# Tuning a minibinder against major sperm protein

The starting design was an 86-residue minibinder that laid its β-sheet and the end of its helix against major sperm protein from Strongyloidea nematodes. All structures and outcomes here were computed by a structure prediction model, and real binding may differ.

Target sequence: MKIIKTGVDPHLFIRRRPIRDVNGETWESALTLQNTCQCGVLFKVKCTSNARIEIDDCADILLPGNEVQVPFRKKSAANGQDQLMVLYCLVGKQWMSEGSSAFRCWERAKKQDVITRRKIINIIEK

Starting binder sequence: VFVDADKTDNGNLLVSYFPPDGKEYKVNARLNEKDGSVTIEDVKKLYVYEIDGDVFRRDVPMSEEEKKEVVKEMKPDIEEYLKKFQ

Co-folded model of the target and the binder:
């Protein structure tokens, strides 16, 4: 089952690329995140197991109208029912233009109690 | 269970804790880097719901007993998460 843009999410559209097997025991995939609103989207991607799942470039600010690929892979044959979670918040012009790293922006967002949204994606391996 | 932890300038941790039941907690914590233990200093329970793609959050009261139970459950999950990144 995919977690796909409902018809009602005005901010972020999420797609998952089909899984590509690598060497029979591991696989690769990616999320495509598309900012469909007029604000910046500060996001980060989490998983249920860092031992099984590796996520590349897991945090960034996504400008209005842009999209980004977030690659992830299974790095272990160990069994598990894993999920990804996209955490995001909406940010304004100052945050988009100031050049701070996404990690610094997340520290600031949490200190300022900015509303954080979440989307959960189940990983189905066959 | 998801754990999301960010360090602050003063060395404390701001943690978002997402147990499997769909609840969300906002946690102020401190890491003892010598032994990896976590001290939970404050917990706020959040009720989060979504209508037509809009997200709403409200603080939800916790009794002292509920707070003690939640802290007991989250402490080892947060400690486990931090071991893998420290």

The binder's Phe2 and Phe18 covered a patch around target Met85, while its Asp4 paired with target Lys44, Lys46 and Lys110. Each mutant was made from and compared with the working design, meaning the best one so far.

## 1. V3A

Binder Val3, in the first strand, only grazed target Lys46. The alanine mutant was a poorer predicted binder and could not be placed reliably on the target. Valine favors β-strands more than alanine does, so the swap may have loosened the strand carrying Phe2 and Asp4.

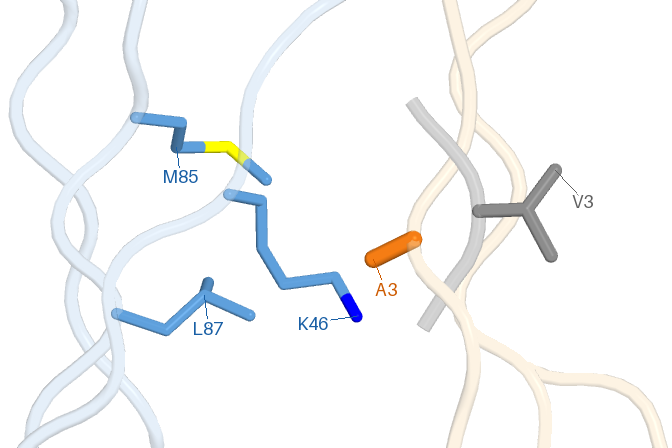
V3A near target Lys46, Met85 and Leu87, with the old side chain gray, the new one orange and target residues blue. The close-ups each come from a single predicted structure, whose polar contacts are dashed; some don't hold up in repeat predictions, and the text doesn't count them.

## 2. D4E+L14I+K26R+E50D

Binder Asp4 bridged the target's lysine cluster, Leu14 lay against target Lys110 and Lys111, Lys26 paired with target Asp113, and Glu50 sat near target Asp9. Together, the swaps were computed to be unfavorable, leaving the binding mode uncertain. Every charge was preserved, which suggests that side-chain length or shape mattered somewhere in the set.

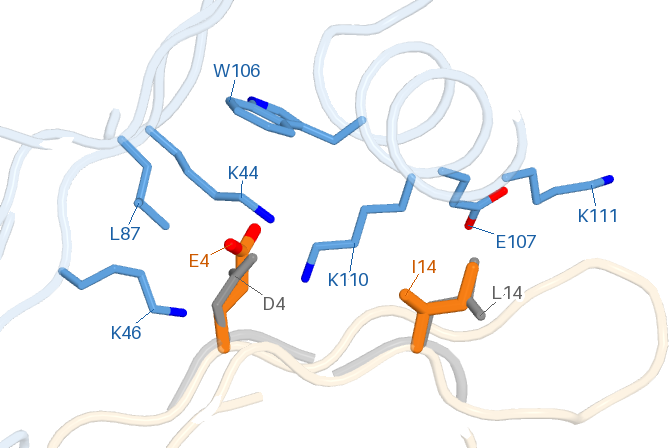
D4E and L14I beside target Lys44, Lys46, Lys110 and Lys111.

## 3. F18T+R57D

Phe18, in the binder's second strand, rested on target Met85 and Arg118; Arg57, in the fifth, hydrogen-bonded to the backbone of target Thr116. This mutant was expected to be a weaker binder. No dependable complex emerged. Losing the ring's broad nonpolar surface was a plausible cause, though the charge reversal could also have contributed.

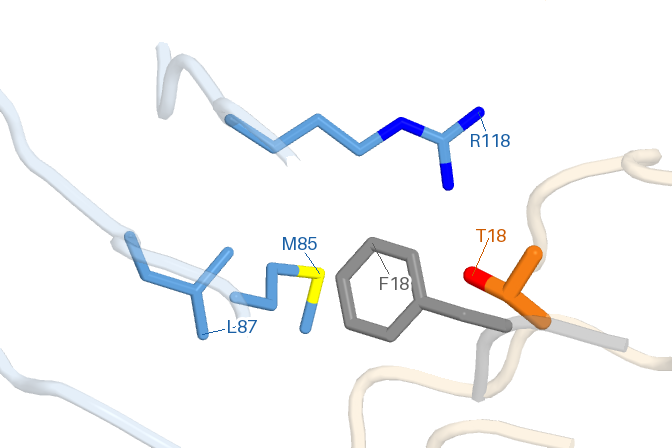
F18T near target Met85, Leu87 and Arg118.

## 4. R57Q

This swap changed only binder Arg57, the partner of target Thr116. The mutant was a better predicted binder and became the working design. Gln57 settled against target Ile115 instead. A shorter, neutral side chain may have suited a stretch of the target already carrying the positive Arg117 and Arg118.

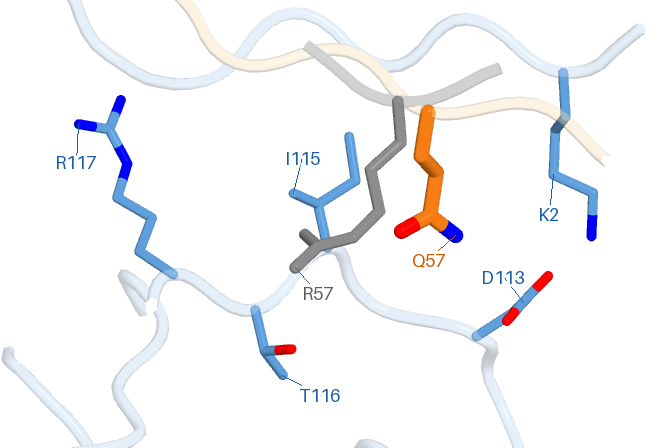
R57Q with target Asp113, Ile115, Thr116 and Arg117.

## 5. T8S+F56Y

Binder Thr8, in the first strand, leaned on target Lys111, and Phe56, in the fifth, brushed target Ile115. Predicted binding was essentially unchanged, and neither swap was kept. Ser8 made lighter contact and Tyr56 stayed marginal, suggesting that these modest changes fell at the interface's rim.

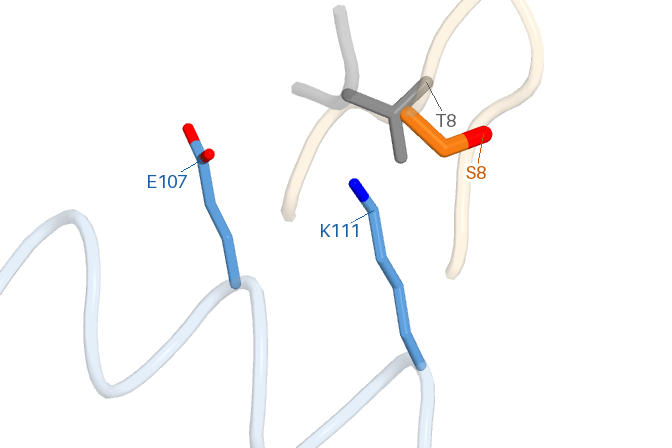
T8S beside target Glu107 and Lys111.

## 6. K84E+F85L

At the end of the binder's helix, Lys84 touched target Asn50 and hydrogen-bonded to its backbone, while Phe85 scarcely reached it. The pair was computed to be favorable and was carried forward. Glu84 kept those contacts and added a hydrogen bond to the Asn50 side chain; Leu85 had no lasting contact. A carboxylate is a good acceptor for an amide, which may explain the gain, although neither swap was tested alone.

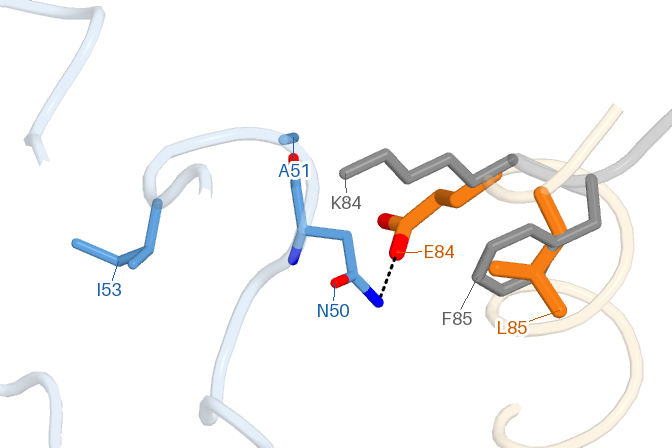
K84E+F85L near target Asn50, Ala51 and Ile53.

## 7. V1L+F2M+D9L+Y81E

Binder Val1 skimmed target Thr48, and Phe2 lay across target Lys46 to Thr48 and Gln83 to Met85. Binder Asp9 sat near target Glu107, and Tyr81 hydrogen-bonded to target Lys46. The result was a poorer predicted binder.

Met2 reached the same residues as the ring had, and both leucines made only faint contact. Binder Glu24 gained a salt bridge to target Arg118, and Glu81 formed one to target Lys46, but Asp4 lost its own to that lysine. The acids may have competed, or methionine may have filled the patch less well.

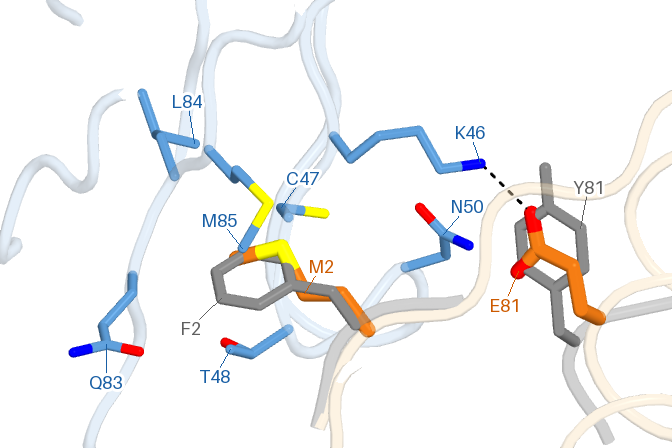
F2M and Y81E around target Lys46, Thr48 and Met85.

## 8. D4F+L14M+E50P

Binder Asp4 engaged the lysine cluster, Leu14 touched target Lys110 and Lys111, and Glu50 now paired with target Lys5. A much weaker binder was expected from these swaps, and its position was unresolved. Phenylalanine cannot form salt bridges and proline tends to disrupt strands, so either could have been responsible.

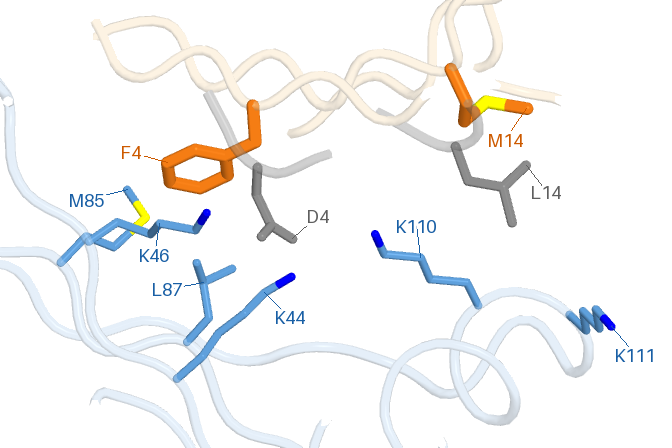
D4F and L14M among target Lys44, Lys46, Lys110 and Lys111.

## 9. F2H+L14T+F18M

The binder's Phe2 and Phe18 flanked target Met85, while its Leu14 rested on target Lys110 and Lys111. The combination was computed to be strongly unfavorable and gave no convincing docked arrangement. Smaller or more polar side chains probably removed too much hydrophobic packing at once.

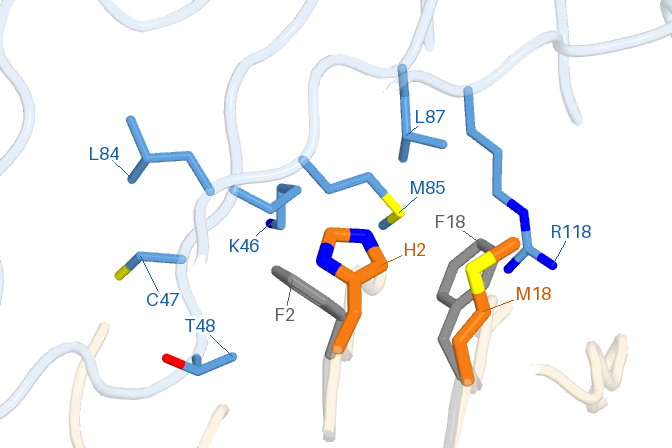
F2H and F18M near target Lys46, Met85, Leu87 and Arg118.

## 10. E50L+F56W

Glu50, in the binder's fourth strand, formed a salt bridge with target Lys5, and Phe56 lightly touched target Ile115. This mutant was a far poorer predicted binder. Leu50 met target Gly7, Trp56 remained peripheral, and binder Glu84 lost its bond to the side chain of target Asn50. The missing charge pair may have mattered, though tryptophan's bulk could not be ruled out.

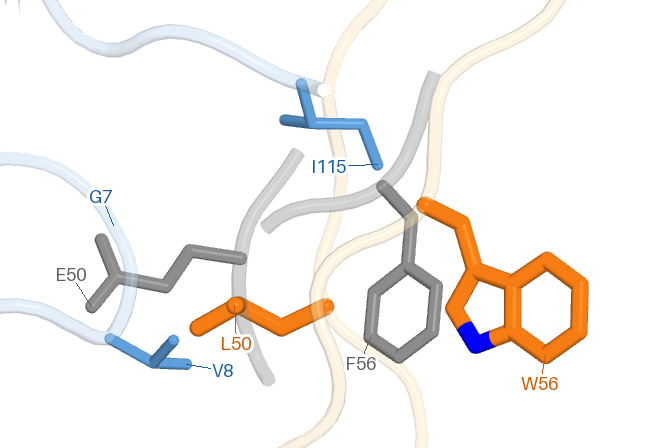
E50L+F56W with target Gly7, Val8 and Ile115.

## 11. D4N+V55T

Binder Asp4 paired with the target lysines, and Val55, in the fifth strand, nestled against target Ile115 and Arg117. Binding was expected to be much weaker, and the model found no reliable placement. Both swaps roughly preserve shape, pointing to chemistry as the cause: lost charge at position 4, added polarity at 55, or both.

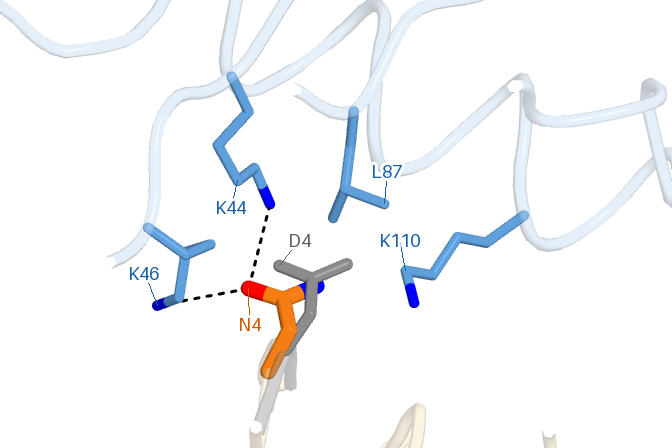
D4N beside target Lys44, Lys46, Leu87 and Lys110.

## 12. D6N+K26R+K72A

Binder Asp6 formed salt bridges with target Lys44 and Lys110, Lys26 in the third strand paired with target Asp113, and the helix residue Lys72 had no regular target partner. The mutant was expected to be a stronger binder and became the working design.

Asn6 hydrogen-bonded to target Lys44 and still touched Lys110. Arg26 kept the salt bridge and added hydrogen bonds to target Thr116 and the backbone of Asp113 and Val114. The binder's own Lys44 and Gln57 also engaged Asp113, and its Phe2 reached target Ile120. Arginine's multiple donors may have organized this loop contact, but its share was not isolated.

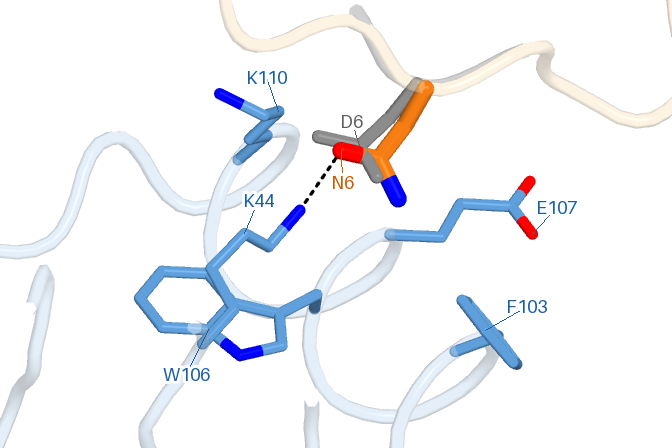
D6N near target Lys44, Phe103 and Lys110.

## 13. L14Q

Leu14, in the binder's second strand, lay against target Lys110 and Lys111. Glutamine there was computed to be unfavorable. It only skimmed those lysines and Glu107, while binder Asn6 and Arg26 lost some contacts. Lysine has a long hydrocarbon stem, which leucine probably covered better than a polar amide could.

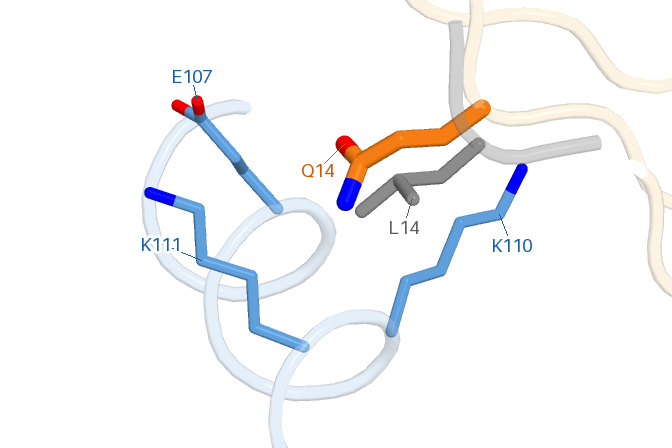
L14Q facing target Glu107, Lys110 and Lys111.

## 14. V3I+D9E+S16L+K44R

Binder Val3 grazed target Lys46, and binder Asp9 lay near the like-charged target Glu107. Ser16 hydrogen-bonded to target Lys110, and binder Lys44 paired with target Asp113. These swaps gave a better predicted binder, and all were kept.

Ile3 made a backbone hydrogen bond to target Lys46, Glu9 stayed clear of the target, Leu16 pressed against Lys110, and Arg44 retained the salt bridge. Binder Asn6 gained bonds to target Lys110 and the Phe103 backbone, while Glu24 replaced Arg26 in bonding to target Thr116. Firmer strand contact, less repulsion and added packing could each have helped.

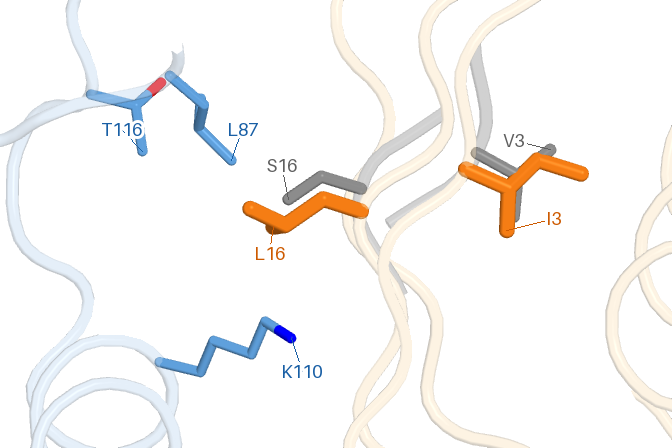
S16L and V3I with target Leu87, Lys110 and Thr116.

## 15. F18K

Binder Phe18 covered target Met85, Leu87 and Arg118. Lysine in its place made a far poorer predicted binder. Lys18 hardly reached target Met85 and Ile120, and binder Ile3 and Asn6 lost their backbone bonds, despite some new contacts elsewhere. A positive charge probably fitted badly on a nonpolar patch bordered by arginine.

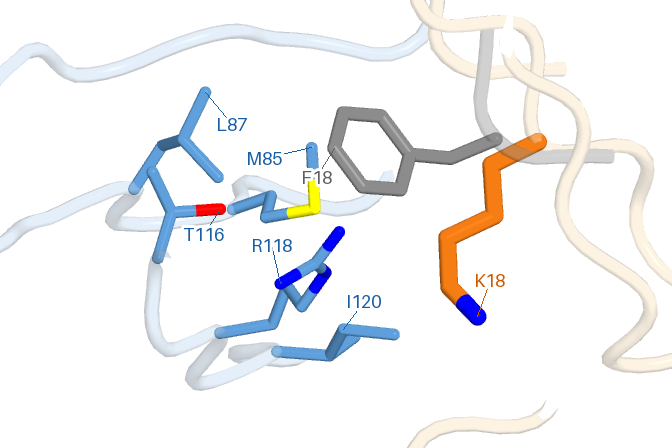
F18K near target Met85, Leu87, Arg118 and Ile120.

## 16. D4Y+N6W+F18Q+G53M

Binder Asp4 held the lysine cluster, Asn6 bonded to target Phe103 and Lys110, Phe18 covered the Met85 patch, and the loop residue Gly53 brushed target Val8. The set was computed to be highly unfavorable, with no trustworthy pose. Replacing small polar groups with bulky rings while making a hydrophobic contact polar probably mismatched several sites.

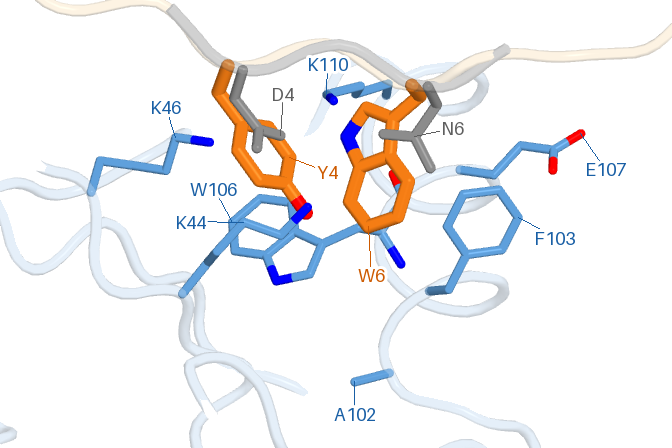
D4Y and N6W around target Lys44, Lys46, Phe103 and Lys110.

## 17. D42T+F56Y

Asp42, in the binder's fourth strand, had no persistent target contact, and Phe56 just reached target Ile115. The pair was computed to be neutral and was not retained. Neither new residue engaged the target more closely. Binder Gly22 lost its backbone bond to target Arg118, apparently at little cost.

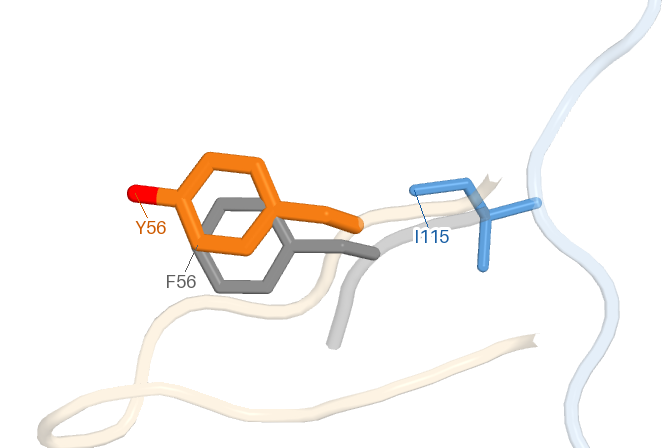
F56Y beside target Ile115.

## 18. I3W+N6D+T8K+Q57N

Binder Ile3 bonded to target Lys46, Asn6 to target Phe103 and Lys110, and Gln57 to target Asp113, while Thr8 rested on target Glu107. The mutant was expected to be a much weaker binder. Asp6 regained its salt bridges, but Trp3 and Asn57 made only glancing contacts, Lys8 approached the like-charged target Lys111, and binder Tyr81 lost its bond to target Lys46. Lost hydrogen bonds and repulsion plausibly outweighed the restored charge pairs.

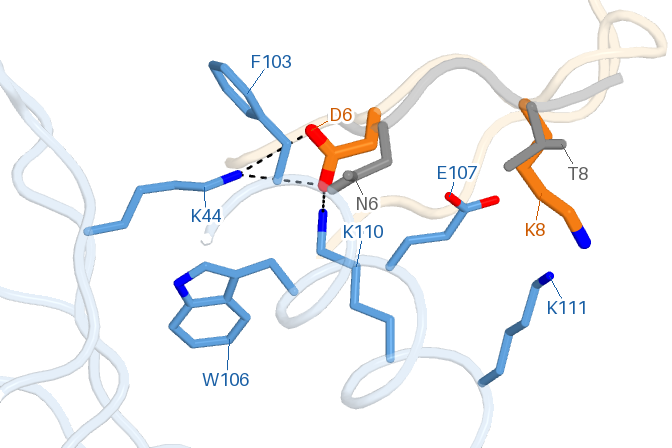
N6D and T8K near target Lys44, Glu107, Lys110 and Lys111.

## The final design and what the target favors

Mutant 14 was the best design, a far better predicted binder than the start. It carried V3I+D6N+D9E+S16L+K26R+K44R+R57Q+K72A+K84E+F85L.

Final binder sequence: VFIDANKTENGNLLVLYFPPDGKEYRVNARLNEKDGSVTIEDVRKLYVYEIDGDVFQRDVPMSEEEKKEVVAEMKPDIEEYLKELQ

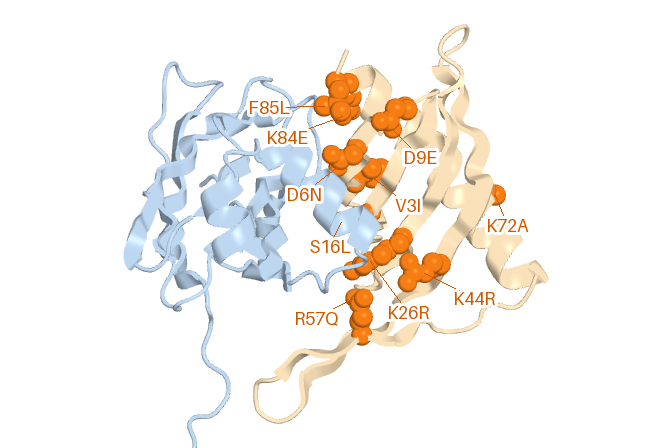
The final complex, with the target pale blue, the binder pale orange and side chains that differ from the start as orange spheres.

The predictions favor a hydrophobic center, with binder Phe2 and Phe18 around target Met85, Leu14 and Leu16 against target Lys110, and Val55 on target Ile115. Around it they favor well-placed polar groups: Asp4 among the target's lysines, Asn6 against its helix, Arg26, Arg44 and Gln57 at its Asp113 loop, and Glu84 at its Asn50. Binder position 3 appears to prefer a strand-forming valine or isoleucine.

The evidence is most direct at binder positions 3, 14, 18 and 57, which were changed alone; the rest relies on contacts and combined swaps. The predictions argue against polar replacements at the hydrophobic contacts, removing the charge of Asp4 or Glu50, and adding positive charge beside target Lys111 or Arg118.